Our target is the chromophore lyase CpcS/CpeS from Cyanobacteriota.

Here is its sequence: MEIVNFFEKLAGRWFSQRTTHALSTQQSKAGKSDLEIEFLPPEADAVQQLYQQADTGSGLSAAEVPAPLCGLLIQQSSTIEGDSNPQVSTTLMVPLVPANADPYTGILLRSGTNEKSTYSLEEEVLTIVNDNKDVHSEERLWFVNDNLRMRTGTTELKSGANSGLRIASFCSEIRLGVKPPKVDS

And here is our starting minibinder: DPVAEFFEDLHFYFKVFVSPVQNEKERRKKVFFVLPVMKQELKIAKRRGESLEEAKKVVKKIIKDIKEVQKNLDEELLKEIEEIEKLL

Folding the sequences together gives this model.
Amino acid sequence: MEIVNFFEKLAGRWFSQRTTHALSTQQSKAGKSDLEIEFLPPEADAVQQLYQQADTGSGLSAAEVPAPLCGLLIQQSSTIEGDSNPQVSTTLMVPLVPANADPYTGILLRSGTNEKSTYSLEEEVLTIVNDNKDVHSEERLWFVNDNLRMRTGTTELKSGANSGLRIASFCSEIRLGVKPPKVDS
Amino acid sequence: DPVAEFFEDLHFYFKVFVSPVQNEKERRKKVFFVLPVMKQELKIAKRRGESLEEAKKVVKKIIKDIKEVQKNLDEELLKEIEEIEKLL
Repeated sequence: MEIVNFFEKLAGRWFSQRTTHALSTQQSKAGKSDLEIEFLPPEADAVQQLYQQADTGSGLSAAEVPAPLCGLLIQQSSTIEGDSNPQVSTTLMVPLVPANADPYTGILLRSGTNEKSTYSLEEEVLTIVNDNKDVHSEERLWFVNDNLRMRTGTTELKSGANSGLRIASFCSEIRLGVKPPKVDS
Repeated sequence: DPVAEFFEDLHFYFKVFVSPVQNEKERRKKVFFVLPVMKQELKIAKRRGESLEEAKKVVKKIIKDIKEVQKNLDEELLKEIEEIEKLL
């Protein structure tokens, strides 16, 4: 319940201001985003479709298969420094039930990729880790209050021409007064 | 030392996006972003049992720079600084 409640609090309309920094190259960029986030129950078609595509139960007994906790459908419109056209994207995130051995850590599914992410929720801080052959990233998210949240992140590139490059991200997000559409479970 | 690197990245953010802001009210909003970020990362590092030897040096430098730039520190900002110093 604590995990589901945290993800549910992410829903609504948000204004996001993000900066990214590469200290080794002395580069910084700023961007802004409008977010519309819808909370979905685990039974929602979109949640079930992503869950089935992820094939998380391969090699496990039925009792060991983690189930979806909920979904977040994220619509983002971003403007990056030096670009006049907004970038629009839609992402679905689905946290799975944590294992009994670690009740605060679980698999996080994302639309548009088969790469594994993990989440952990400890002392009201959500940490999301993505680690594969190309990238290691770690992002933290926590609420200052119901209407203000903060994100920090680091990404290290592991392959390609930019292998070893480290990028830091600092983000604040403020809830907008415009009410979101009512979420139908 | 990933903890110290995080704070060096945050210090770079401060120098680029916070320190140059001349409007005191606008700069105050950005300082209020930096302080909770520092506090949260210190708490996480302590929970993980990570060494804070090098990180403490960078944190103190950031706090010093904040005090030099944001001369009118209100009670909310002072409370955040005090909490950060307790974690050191």

Every structure and every effect on binding here comes from a computer prediction, and none is measured.

## Mutant 1: L10Y

We begin in the binder's first helix with L10Y, at a leucine that rests against the target's Phe170. Predicted affinity falls sharply, and the mutant has no reliable placement on the target. Tyrosine is larger and carries a polar hydroxyl, so it may not fit a snug hydrophobic site.

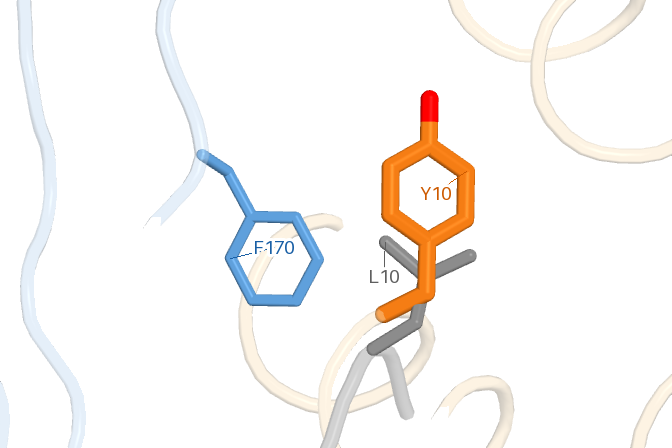
L10Y is shown beside target Phe170, with the old side chain in gray, the new one in orange and the target in blue. Each close-up shows one of several predicted models, with close polar atoms joined by dashes; some don't hold up in repeat predictions, and the text doesn't count them.

## Mutant 2: E5K+I44V

Now take E5K+I44V. Binder Glu5 forms a salt bridge with target Arg166, while Ile44, in the binder's second helix, leans on target Arg140. The pair is expected to hurt badly, and the binding mode becomes uncertain. Lysine could repel the arginine, but we cannot separate that from the shortening at position 44.

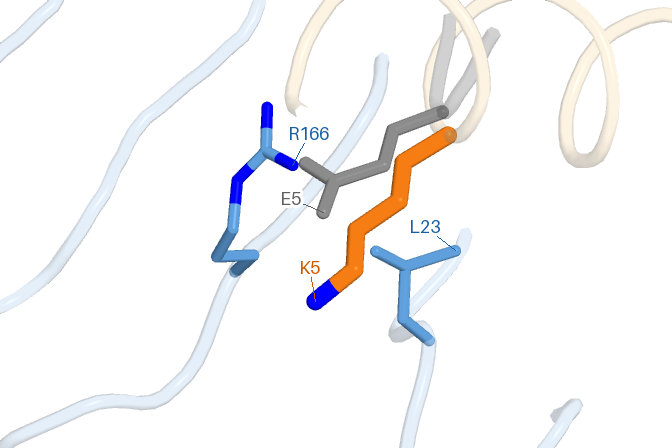
E5K is shown with target Leu23 and Arg166.

## Mutant 3: F33K+I44T

F33K+I44T changes that same isoleucine along with binder Phe33, which lies against target Met150, Phe170, Cys171 and Ser172. This mutant comes out far behind in the prediction, with no trustworthy pose. A charge on a largely hydrophobic patch is probably costly, though the threonine may contribute.

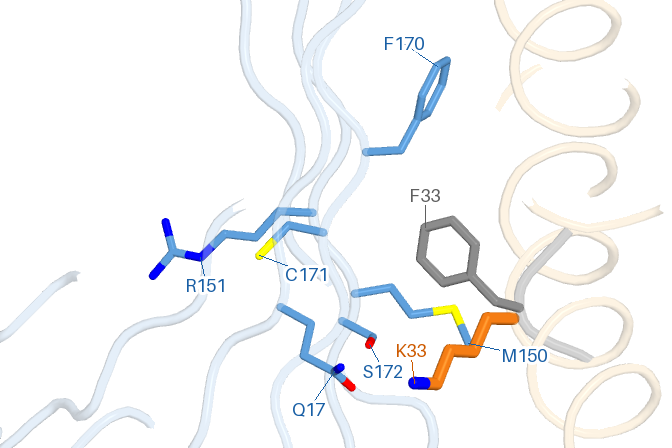
F33K is overlaid on the parent's pose, with target Gln17, Met150, Arg151, Phe170, Cys171 and Ser172.

## Mutant 4: R47P

R47P replaces a second-helix arginine that pairs with target Glu122 and Glu123. It is predicted to diminish binding greatly, and no convincing complex emerges. Proline removes the charge, but it also lacks the backbone hydrogen that helices use for bonding, so it may distort the helix itself.

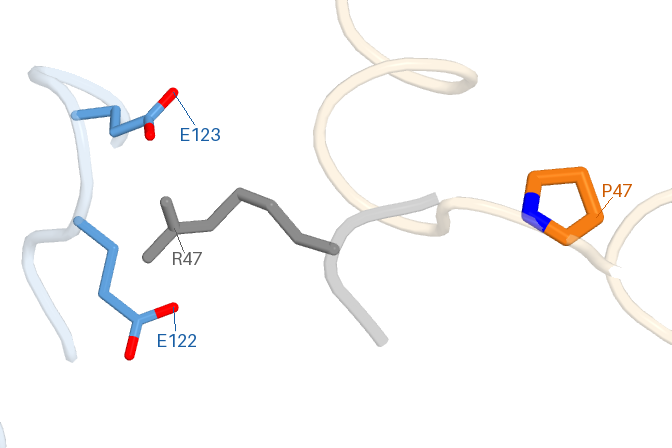
R47P is overlaid on the parent's pose, with target Glu122 and Glu123.

## Mutant 5: D9G+F32L

Consider D9G+F32L. Binder Asp9 makes a salt bridge to target Arg166 and touches Ala168 and Phe170, whereas binder Phe32 only grazes target Val144 and Met150. Predicted affinity falls a long way.

Gly9 hardly reaches the target, Leu32 makes no lasting contact, and binder Phe17 and Phe33 lose some of their partners. Glycine plausibly both strips away contacts and loosens the helix, although neither mutation is tested alone.

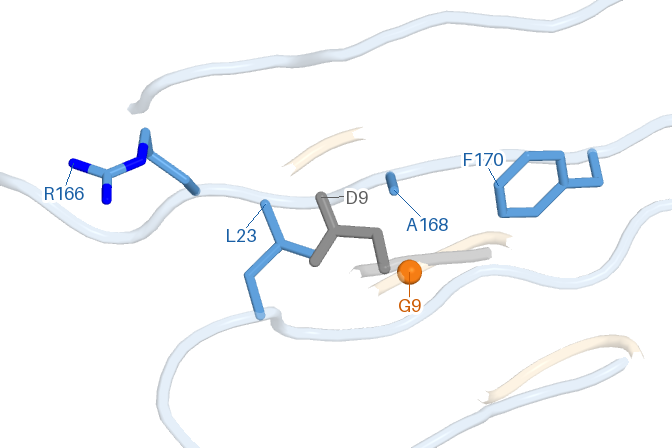
D9G is shown with target Leu23, Arg166, Ala168 and Phe170.

## Mutant 6: L10V

With L10V we return to the leucine on target Phe170. Valine is expected to hurt severely, leaving the binder without a dependable pose. It is shorter and less comfortable in a helix. Taken with the tyrosine result, this suggests that the site needs something close to leucine's size and shape.

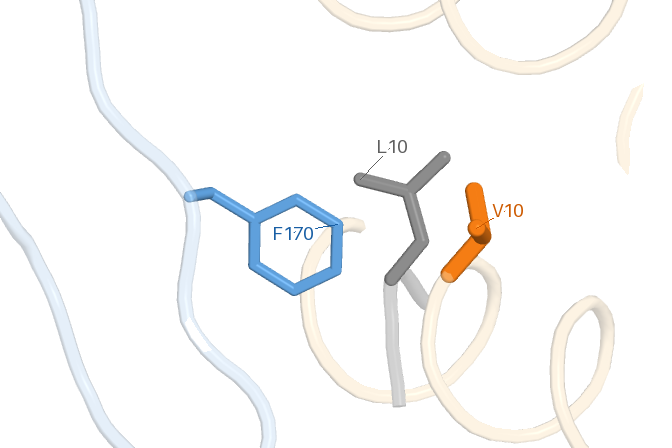
L10V is shown beside target Phe170.

## Mutant 7: F17R

Farther along the first helix, F17R replaces a ring that covers target Thr19, His21, Ser28 and Ala30. The mutation is predicted to boost binding.

Arg17 keeps the contact with target Thr19, hydrogen-bonds to Ser28, including its backbone, and reaches Glu81 for a salt bridge. This fairly polar patch seems to prefer hydrogen bonds and a complementary charge to a greasy ring. F17R joins the parent sequence, the running best on which each new mutant is built.

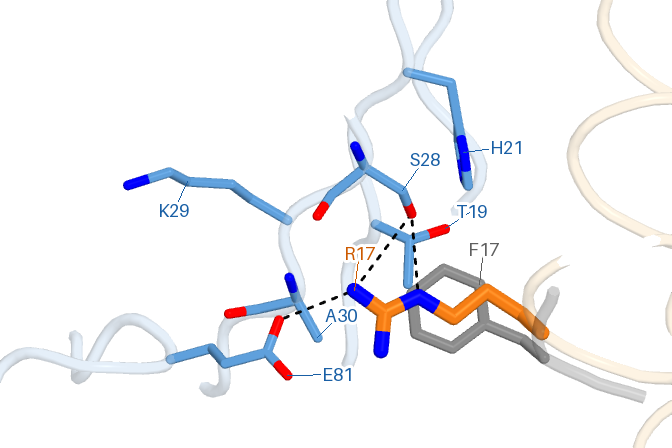
F17R is shown with target Thr19, His21, Ser28, Lys29, Ala30 and Glu81.

## Mutant 8: Y13H

One helical turn back, Y13H changes a tyrosine that sits against target Thr19, His21 and Phe170. Predicted affinity rises. Histidine keeps those neighbors and adds a hydrogen bond to target His21, so the likely benefit is a polar interaction gained while ring packing survives. We carry Y13H forward with F17R.

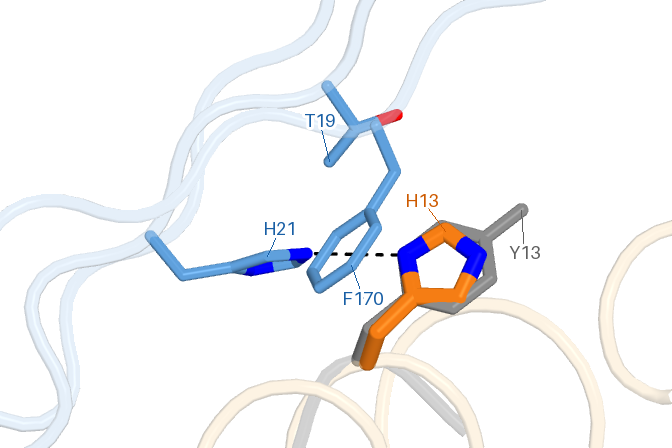
Y13H is shown with target Thr19, His21 and Phe170.

## Mutant 9: F6Y+F33L

F6Y+F33L alters both helices. Binder Phe6 touches target Thr152 and Phe170, and binder Phe33 covers the patch around target Met150 and Phe170. The mutant comes out behind the parent sequence in the prediction.

Tyr6 keeps its partners and adds target Thr154. Leu33 picks up target Leu148 but lets go of Phe170 and Cys171. Losing the broad ring may matter, as may the added hydroxyl at position 6.

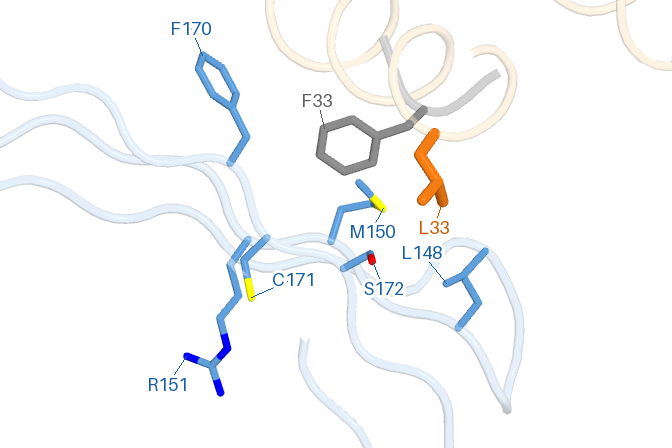
F33L is shown with target Leu148, Met150, Arg151, Phe170, Cys171 and Ser172.

## Mutant 10: F6W+F12I

In F6W+F12I, the same Phe6 changes along with binder Phe12, which lies on target His21, Leu23 and Gln26. Together they are predicted to diminish binding. Trp6 still reaches target Thr152 and Phe170, but Ile12 merely brushes the surface. That points toward lost packing at position 12, without ruling out a cost from the bulky tryptophan.

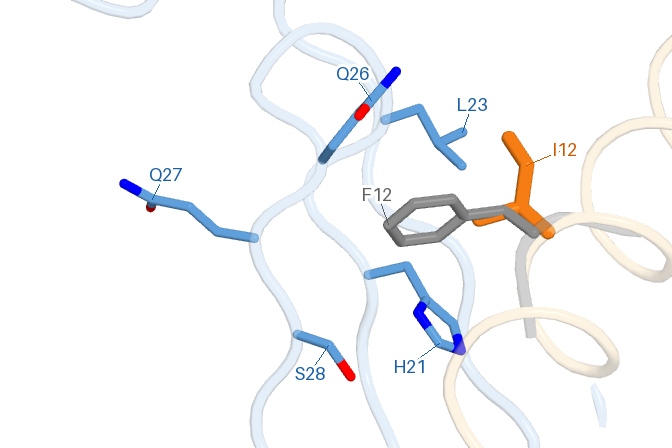
F12I is shown with target His21, Leu23, Gln26, Gln27 and Ser28.

## Mutant 11: D9E+V37M

What about D9E+V37M? Binder Asp9 now contacts target Arg166 and Ala168, and binder Val37 meets target Trp142 and Thr152. Predicted affinity is essentially unchanged, so we keep the parent sequence.

Glu9 gives up the salt bridge but hydrogen-bonds to the backbone of target Leu23. Met37 spreads onto target Met150, Phe170 and Cys171, while binder Phe33 loses Phe170 and Cys171. The gains and losses may simply cancel.

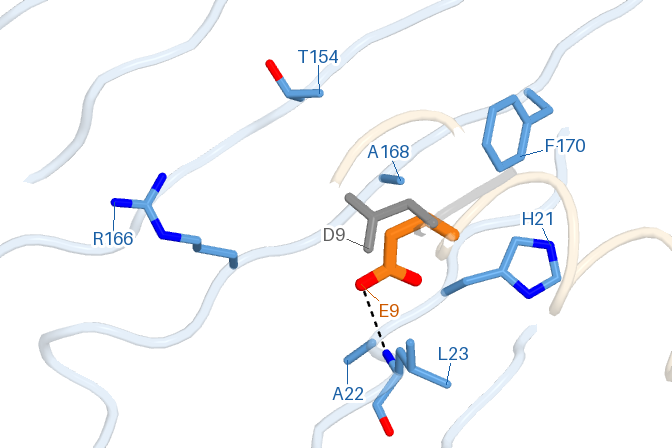
D9E is shown with target His21, Ala22, Leu23, Thr154, Arg166, Ala168 and Phe170.

## Mutant 12: R17V+Q40K

R17V+Q40K replaces the arginine bonded to target Ser28 and Glu81, and a second-helix glutamine resting on target Val125 and Trp142. This is expected to hurt a great deal, and the prediction cannot settle on a complex. Valine cannot make arginine's polar bonds, and lysine may be unwelcome near target Arg140. Either could be responsible.

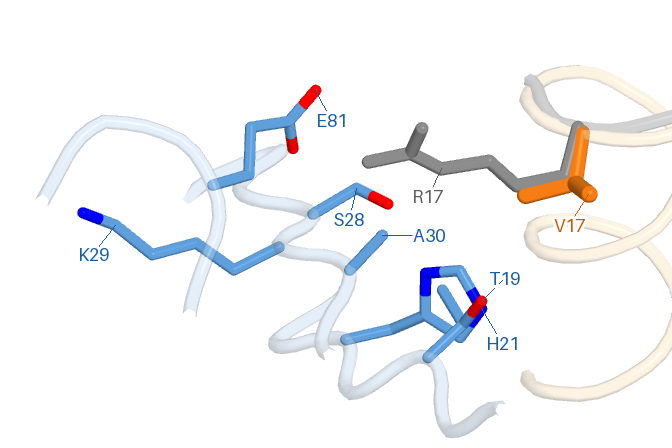
R17V is overlaid on the parent's pose, with target Thr19, His21, Ser28, Lys29, Ala30 and Glu81.

## Mutant 13: D9W

D9W changes only the aspartate paired with target Arg166. Here predicted affinity falls. Tryptophan touches a wide area, including target Leu23, Thr154, Ile167 and Phe170, but carries no charge. Notice that more contact need not help. Since the glutamate mutant holds level without the salt bridge, bulk or lost polarity may matter more than that particular bond.

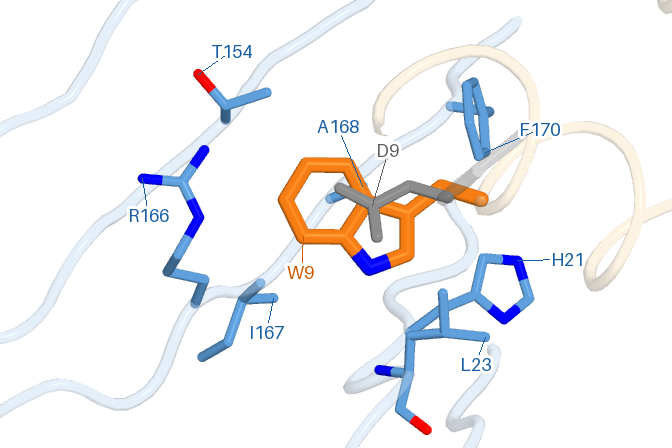
D9W is shown with target His21, Leu23, Thr154, Arg166, Ile167, Ala168 and Phe170.

## Mutant 14: P36A+I44W

Back in the second helix, P36A+I44W replaces a proline on target Met150 and the isoleucine on target Arg140. The pair comes out ahead in the prediction.

Ala36 retains its contact, and Trp44 spans target Val125 and Arg140, although the salt bridge from binder Arg48 to target Glu138 disappears. Alanine may steady the helix, and tryptophan offers a broad face for arginine to lie against. We cannot divide the credit, and both enter the parent sequence.

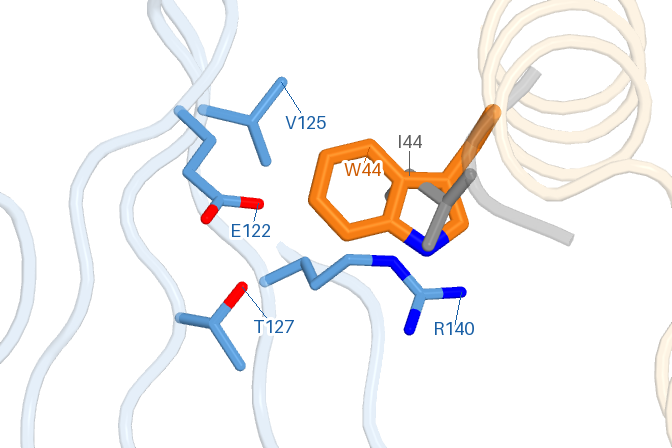
I44W is shown with target Glu122, Val125, Thr127 and Arg140.

## Mutant 15: R47Y

R47Y revisits binder Arg47, which by now simply rests against target Glu123. Predicted binding stays about level, and the parent sequence stands. Tyrosine touches target Glu122 and Glu123 and hydrogen-bonds to the former. A positive charge therefore looks dispensable here, which fits the idea that proline's problem lies in the backbone.

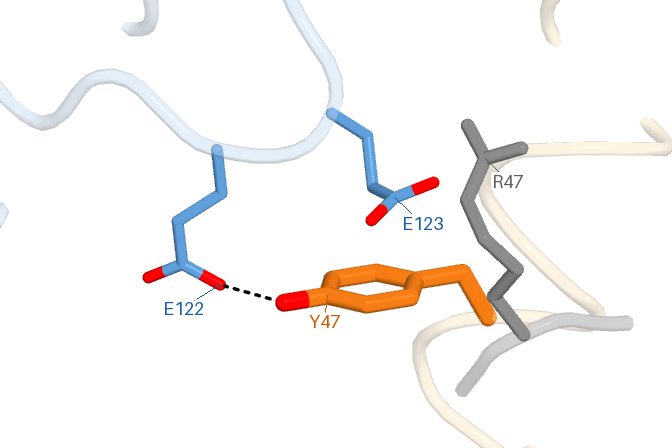
R47Y is shown with target Glu122 and Glu123.

## Mutant 16: H13N

H13N replaces the histidine that touches target Thr19 and Phe170 and hydrogen-bonds to His21. It is predicted to diminish binding substantially. Asparagine still touches target His21 and Phe170, and bonds to Thr19 instead. Those contacts hardly explain so large a drop, though the ring shared by tyrosine and histidine may be important.

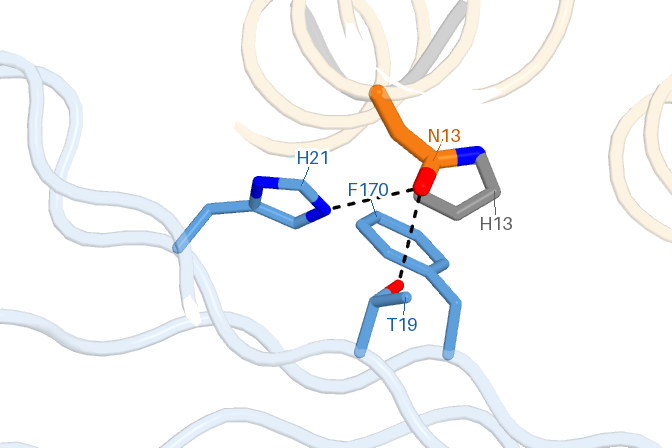
H13N is shown with target Thr19, His21 and Phe170.

## What this target wants

Our best design is F17R+Y13H+P36A+I44W, which comes out far ahead of the start in the prediction and has a confidently modelled interface.

Here is its sequence: DPVAEFFEDLHFHFKVRVSPVQNEKERRKKVFFVLAVMKQELKWAKRRGESLEEAKKVVKKIIKDIKEVQKNLDEELLKEIEEIEKLL

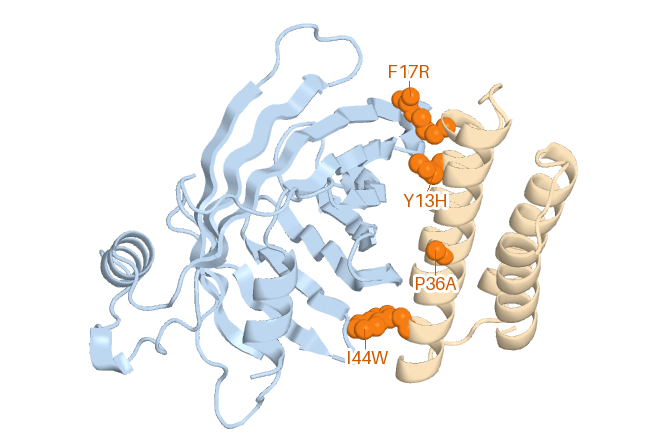
The final complex is shown with the target in pale blue, the binder in pale orange and the side chains that differ from the start as orange spheres.

So what should we take away? The predictions favor two helices laid across the target's strands, with hydrophobic packing around target Phe170 and Met150. Binder Phe6, Leu10, Phe33 and Val37 supply it, with the clearest evidence for leucine at 10, while Phe12 adds an aromatic contact near target Leu23.

Around that center, they favor matched polar groups on the binder: histidine at 13 for target His21, arginine at 17 for target Ser28 and Glu81, and acidic residues at 5 and 9 near target Arg166. In the second helix, they favor alanine at 36 together with tryptophan at 44, and accept arginine or tyrosine at 47.

They argue against resizing binder Leu10, removing the ring at 13, or placing tryptophan at 9 or proline at 47. More tentatively, because these mutations come in pairs, they disfavor glycine at 9, valine at 17, lysine at 5, 33 or 40, and giving up the aromatic rings at 12 and 33.